Fitting a minibinder to a methyl-accepting chemotaxis protein

The surface covered by the binder was a stretch of helices bearing leucine, isoleucine and aromatic side chains, interspersed with glutamates and other polar residues. It belonged to a methyl-accepting chemotaxis protein from Nostocales.

Target sequence: MKRVQIEQENSEAKTGKLLQYLSENYQKAMTDATEFLKNTSNFLDISLEAVNKEINDLKTSGGATVESSHEAIQDGLVELRSLLTEIQG

Starting binder sequence: SKAALRHRSLKIRFLAAGVKVFLLMIGADESKIEEMEEIKKAAKGSDDPKELEELEKKIVAKAKKYLSAAEKGDVPPENVNFLAMIIPMYFFL

A model of the two together, with the target as the first chain:
């Protein structure tokens, strides 16, 4: 019981850290306009890495429903990155 | 020019894809997610300036509406901030 609750809290904490990281990158971009477009690509790359890590952690915890949700977000972030690369290219 | 139309099409698709990710993050209805997919498909298939202008107005209005609703609702701040970043990125591209 306690171990399952700790694993759920750890997964929620990791999800919260991903979203907090995305928020912090937004604020950085808004305070440094000269770096904004460079930070755009870095933001998506770092976001993809963070989501990939969460998916891998969820696979070991057996969180299939949450894993499926994260994979849809991962696919969406991959698409965003691809479109950004094509716009800038 | 064709290059300008392609660039506008890509920007529309970028914004729609970003709104889709936001909707996925908040667990929105599948119909809203499908609407974003339809906008992307329509923009990808279009070389008509008027059609692209209409699609652009539509997705910009929807993105602003979703951001305003998220700022007023119970959406976690991290998710609000994601959408709040995608919209300015769209305009800077």
């Amino acid at each position: 019981m306690k171990r399952v609750q700790i694993e759920q809290e750890n997964s929620e904490a990791k999800t919260g850290k991903l979203l907090q990281y995305l928020s912090e990158n937004y604020q950085k971009a808004m305070t440094d306009a000269t770096e904004f477009l460079k930070n755009t690509s870095n933001f998506l790359d770092i976001s993809l890495e963070a989501v990939n890590k969460e998916i891998n952690d969820l696979k070991t915890s057996g969180g299939a429903t949450v894993e499926s949700s994260h994979e849809a977000i991962q696919d969406g972030l991959v698409e965003l990155r691809s479109l950004l690369t094509e716009i800038q290219g | 020019s064709k290059a300008a139309l392609r660039h506008r099409s890509l920007k529309i698709r970028f914004l729609a894809a970003g709104v889709k990710v936001f909707l996925l993050m908040i667990g929105a209805d599948e119909s809203k997610i499908e609407e974003m997919e339809e906008i992307k498909k329509a923009a990808k298939g279009s070389d008509d300036p008027k059609e692209l202008e209409e699609l652009e107005k539509k997705i910009v209005a929807k993105a602003k509406k979703y951001l305003s609703a998220a700022e007023k609702g119970d959406v976690p701040p991290e998710n609000v901030n994601f959408l709040a970043m995608i919209i300015p990125m769209y305009f800077f591209l």

The 93-residue binder met this surface mainly through two helices. Helix 1 ran along the target from Ala72 to Ile87, while helix 4 reached target Tyr26, Phe36 and Phe43. Binder Arg6 and Lys40 formed salt bridges with target Glu86 and Glu79, respectively. All structures and binding effects described here came from computation rather than experiment.

The first design, K20S+E37L+E78P, ranked about the same as the start, which remained the running best. Binder position 20 made no steady contact in either form, and Pro78 touched target Leu19 as Glu78 had. Leu37 removed a negative charge near target Glu79, but any benefit may have been offset by lost packing at binder Val21 and Lys40.

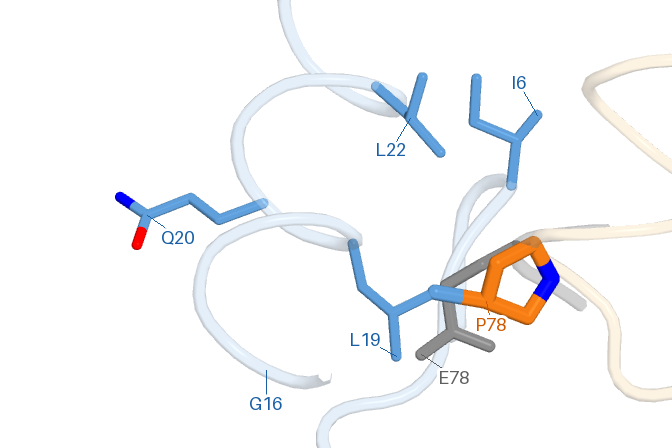
E78P near target Gly16, Leu19 and Gln20, with the old side chain gray, the new one orange and target residues blue. Each close-up shows one of several predicted models, with close polar atoms joined by dashes; some don't hold up in repeat predictions, and the text doesn't count them.

E78D left predicted affinity essentially unchanged and was not kept. The shorter side chain preserved both the charge and the contact with target Leu19.

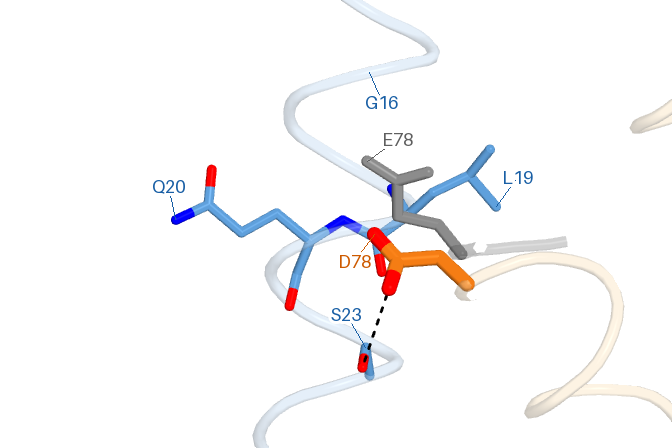
E78D with target Gly16, Leu19, Gln20 and Ser23.

With M89A, predicted affinity rose sharply. In helix 4, Met89 had touched target Phe36, Thr40 and Leu84, whereas alanine reached only Thr40. The binder shifted, so that its Glu78 left target Leu19 and its terminal Leu93 gained target Gln88. The long methionine may have hindered a better seating of its neighbors, which would explain how a smaller side chain could help. This design became the running best.

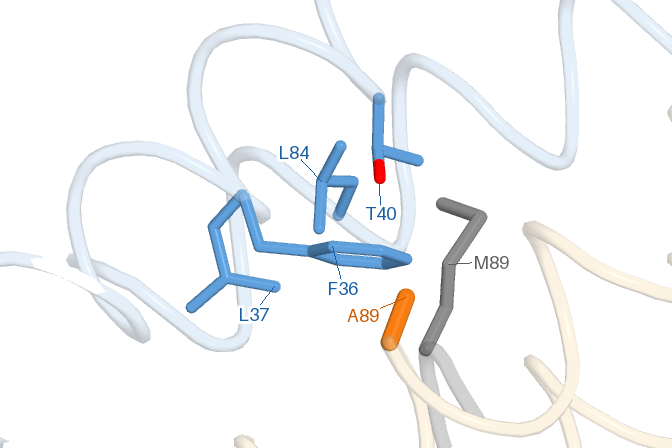
M89A with target Phe36, Leu37, Thr40 and Leu84.

R13L+F14I+L93Y, built on M89A, ranked far worse. Leu13 still touched target Leu83, but Ile14 lost the contact that Phe14 had made with target Leu80. Leu93 had nestled among target Leu37, Leu84, Ile87 and Gln88, whereas Tyr93 met only Ile87. Poorer shape matching at either position could account for the loss.

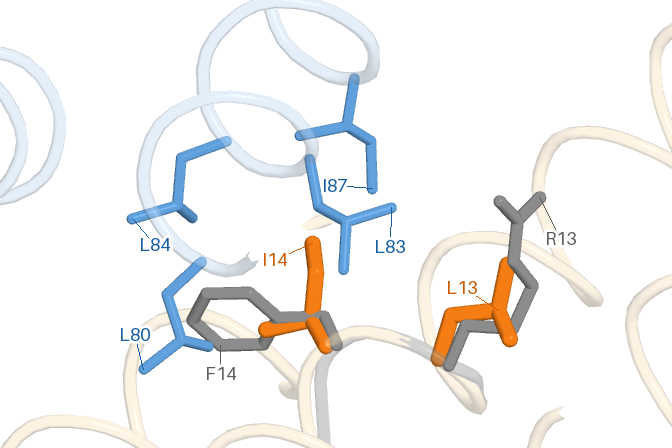
F14I and R13L with target Leu80, Leu83, Leu84 and Ile87, the old binder overlaid on the new pose.

M85E+A89V+F92S was predicted to bind much more weakly. Met85 had lain against target Phe36, Thr40 and Phe43; in a shifted pose, Glu85 instead touched target Tyr26 and hydrogen-bonded to Ser23. Val89 reached further than alanine, but Ser92 gave up target Ala33 and Leu37. The new interactions apparently could not replace the lost nonpolar cover.

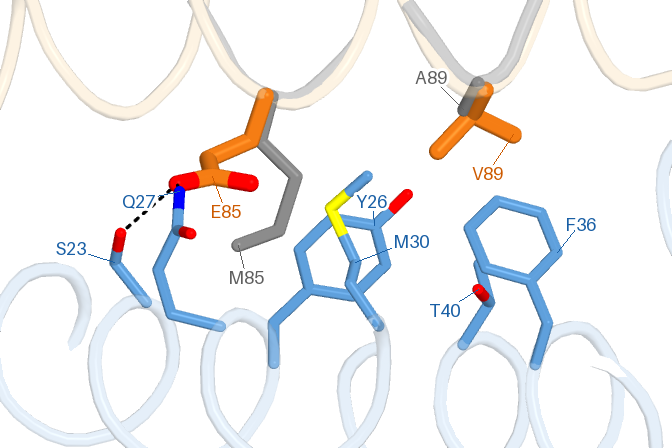
M85E and A89V with target Ser23, Tyr26, Phe36 and Thr40, the old binder overlaid on the new pose.

F92L made little difference to the ranking, and the running best stood. Leucine touched target Ala33, Phe36 and Leu37 just as phenylalanine had, suggesting that this patch needed nonpolar bulk but not an aromatic ring.

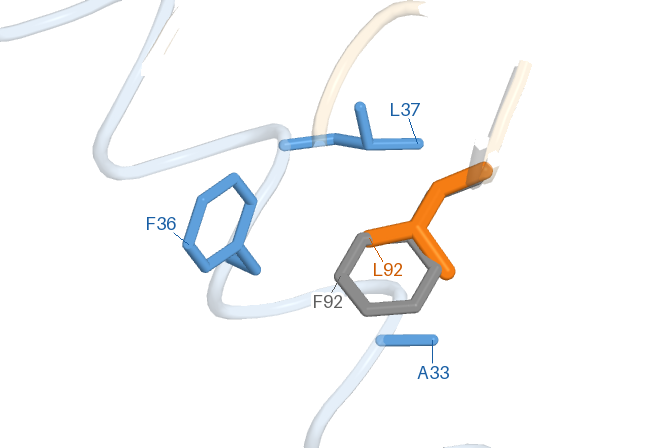
F92L with target Ala33, Phe36 and Leu37.

For F14E+L24Y+F82Y, predicted affinity fell steeply, and the binder could not be placed reliably. Phe14 had rested among target Leu80, Leu83, Leu84 and Ile87, where burying a charge should be costly. The tyrosines also added hydroxyl groups where binder Leu24 had met target Ala72 and Ile73, and binder Phe82 had met target Phe43, Leu77 and Leu80. No single mutation could be blamed.

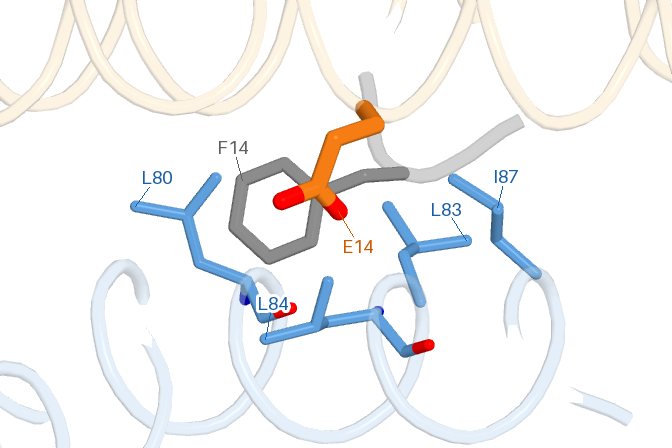
F14E with target Leu80, Leu83, Leu84 and Ile87.

H7I+L10F+L93T ranked far worse than the running best. Phe10 reached target Leu83 and Leu84, but the binder moved and its Arg6 lost the salt bridge to target Glu86. Neither Ile7 nor Thr93 held a steady contact. Since His7 had only grazed the target, the packing lost at position 93 seemed the more serious of those two changes.

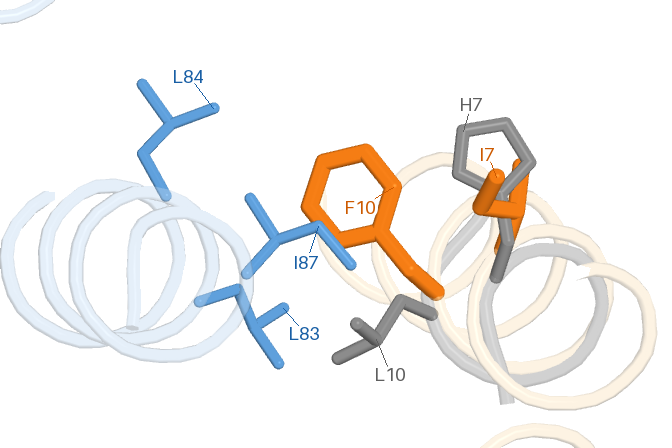
L10F and H7I with target Leu83, Leu84 and Ile87, the old binder overlaid on the new pose.

F14K+V21I+F92Q greatly decreased predicted affinity and gave no dependable model of the complex. Two binder phenylalanines that had covered nonpolar patches became charged or polar, a plausible cause. The effect of enlarging Val21, which had faced target Gly76, Leu77 and Leu80, could not be separated out.

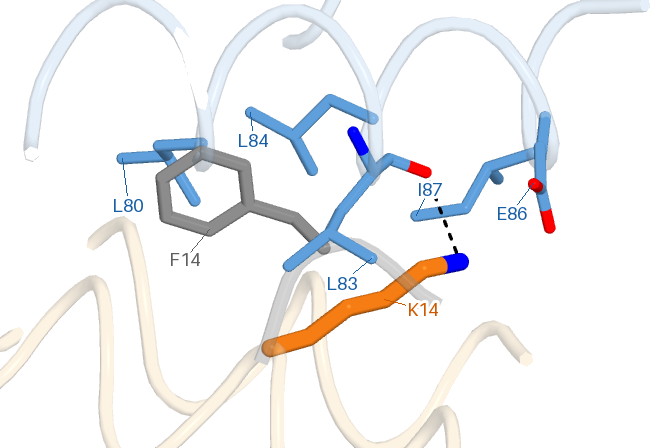
F14K with target Leu80, Leu83, Leu84, Glu86 and Ile87.

N81E ranked level with the running best and was set aside. In this pose, neither asparagine nor glutamate engaged the target steadily.

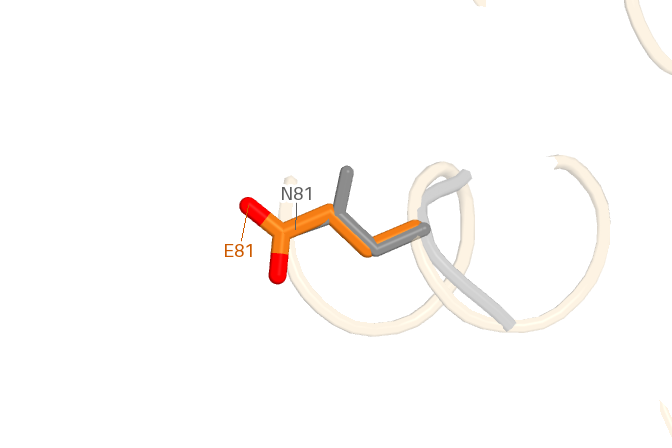
N81E, with no target residue near enough to be drawn.

With F14D, the binder was predicted to bind far more weakly, and its placement was again uncertain. This design isolated position 14. A short, charged aspartate presumably could neither cover target Leu80, Leu83, Leu84 and Ile87 nor shed its water cheaply among them, a reading consistent with the designs carrying glutamate or lysine there.

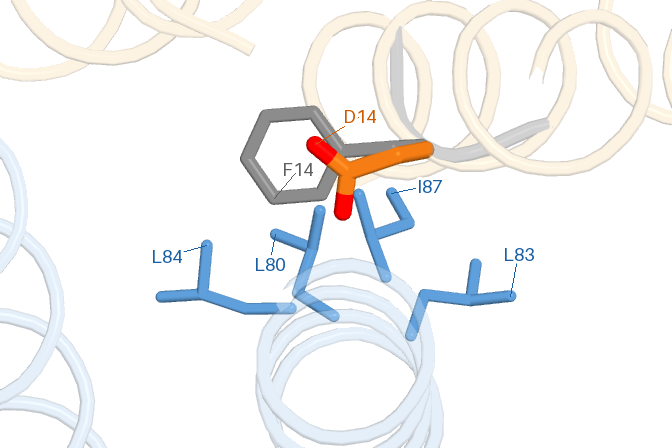
F14D overlaid on the earlier pose, with target Leu80, Leu83, Leu84 and Ile87.

A17T+P88R+F92L increased predicted affinity. Thr17 kept alanine's contacts with target Glu79 and Leu80 and added Gly76, whose lack of a side chain may have left room for it. Arg88 touched target Phe36 as proline had, and Leu92 retained the partners of Phe92, although binder Val21, Lys40 and Ala89 lost some packing. F92L alone had been neutral, so the gain probably involved the other mutations or the combination. All three joined M89A in the running best.

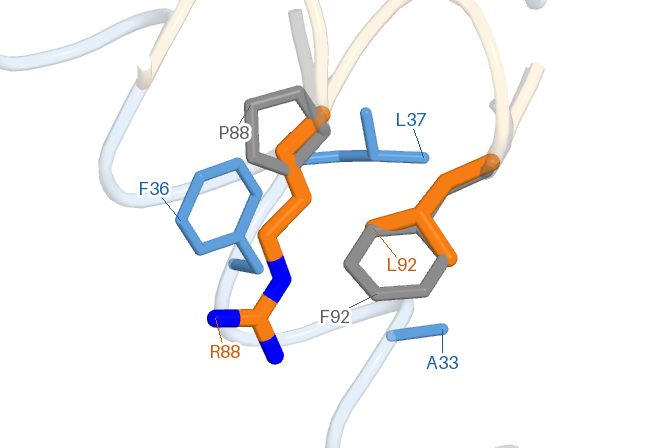
F92L and P88R with target Ala33, Phe36 and Leu37.

I86Y ranked worse than this new running best. Tyrosine kept isoleucine's contact with target Leu80 and added Leu44, but the pose shifted. Accommodating the larger ring may have cost more than the extra contact returned.

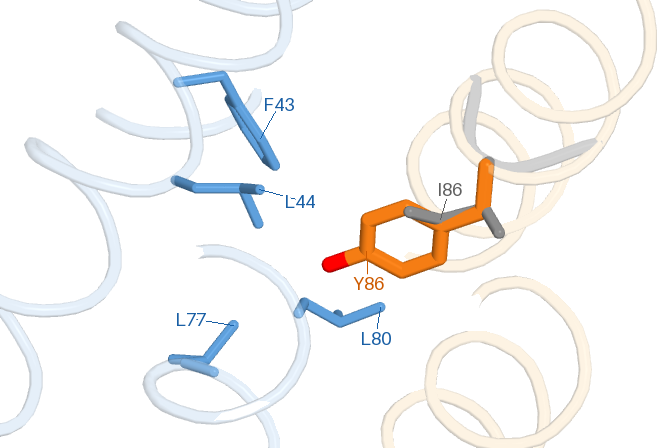
I86Y with target Phe43, Leu44, Leu77 and Leu80, the old binder overlaid on the new pose.

After H7V, predicted affinity stayed about the same, and the mutation was not retained. His7 had only brushed target Ile87, so little was at stake when valine made no steady contact.

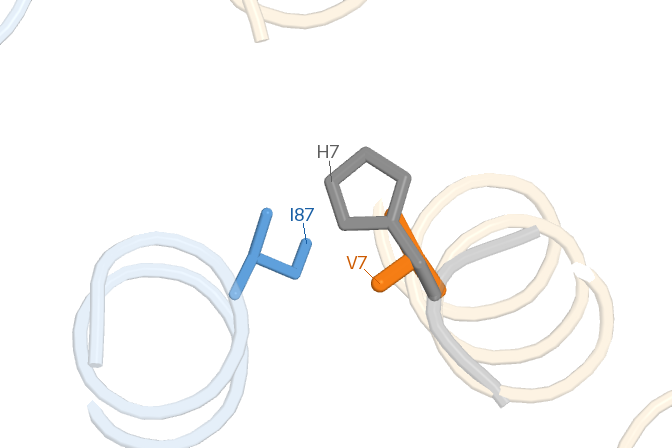
H7V with target Ile87.

K40I+L92Y+L93Y brought a large fall in predicted affinity. Ile40 could not maintain the salt bridge to target Glu79. Tyr92 gained a hydrogen bond to the backbone of target Met30 but left Leu37, while Tyr93 kept the partners of Leu93. The lost charge pair, the bulkier side chains or both may have been responsible.

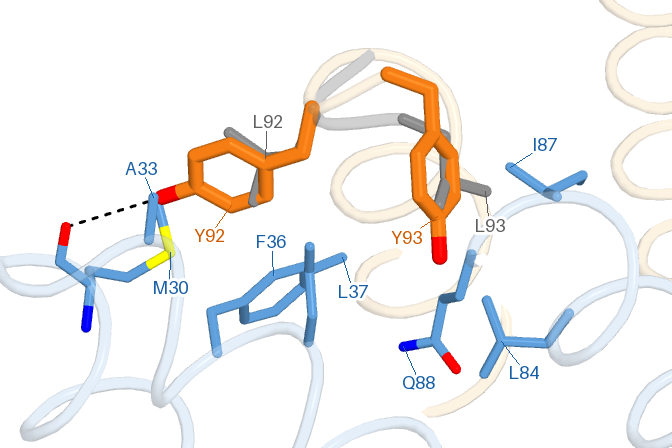
L93Y and L92Y with target Met30, Phe36, Leu37, Leu84 and Ile87, the old binder overlaid on the new pose.

K11I+F82I+M85L ranked far worse. Ile11 settled against target Ile87, which lysine had only grazed. However, Ile82 touched target Leu22 in place of Phe43 and Leu80, Leu85 exchanged target Phe36 for Tyr26, and binder Glu37 came near the like charge of target Glu79. The swaps in helix 4 preserved nonpolar character, but apparently not the fit.

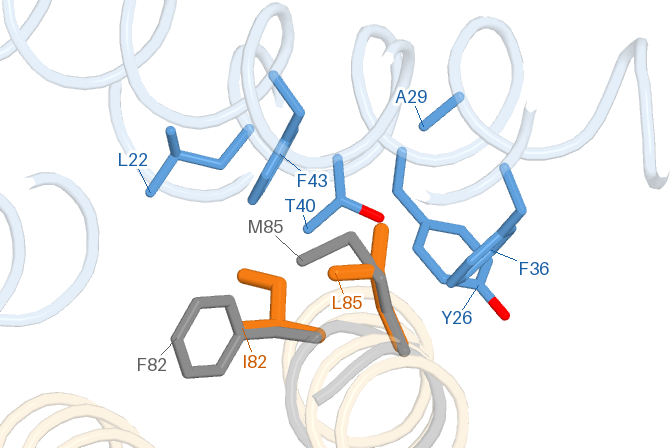
M85L and F82I with target Leu22, Tyr26, Phe36 and Phe43, the old binder overlaid on the new pose.

The best design overall carried A17T+P88R+M89A+F92L. It ranked far better than the start, and its interface was predicted with confidence.

Final binder sequence: SKAALRHRSLKIRFLATGVKVFLLMIGADESKIEEMEEIKKAAKGSDDPKELEELEKKIVAKAKKYLSAAEKGDVPPENVNFLAMIIRAYFLL

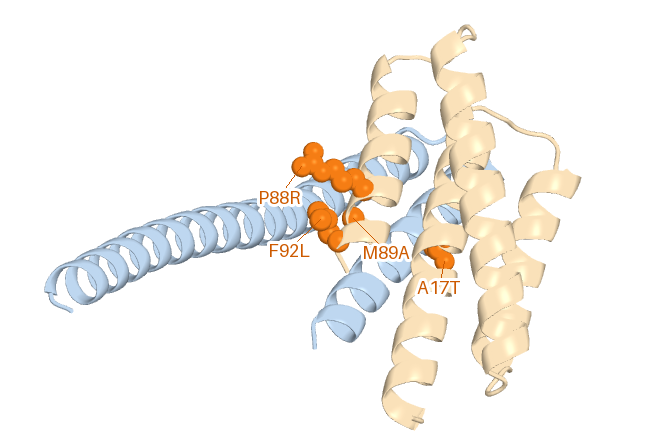
The final complex, with the target pale blue, the binder pale orange and side chains that differ from the start as orange spheres.

The predictions favored a binder that covered the target's nonpolar surface with closely fitting side chains. On helix 1, the clearest preference was for a large nonpolar residue, Phe14, against target Leu80, Leu83, Leu84 and Ile87. On helix 4, they favored a small alanine at position 89, isoleucine over tyrosine at 86, and leucine or phenylalanine at 92 against target Ala33, Phe36 and Leu37. Evidence from combined mutations also supported Thr17 with Arg88, retention of binder Phe82, Met85 and Leu93, and salt bridges from binder Arg6 and Lys40 to target Glu86 and Glu79. Binder positions 7, 78 and 81 were indifferent to the single changes tried. The predictions argued against charge at position 14, methionine at 89, and designs that traded fitted nonpolar packing for polar side chains, even when a new hydrogen bond resulted.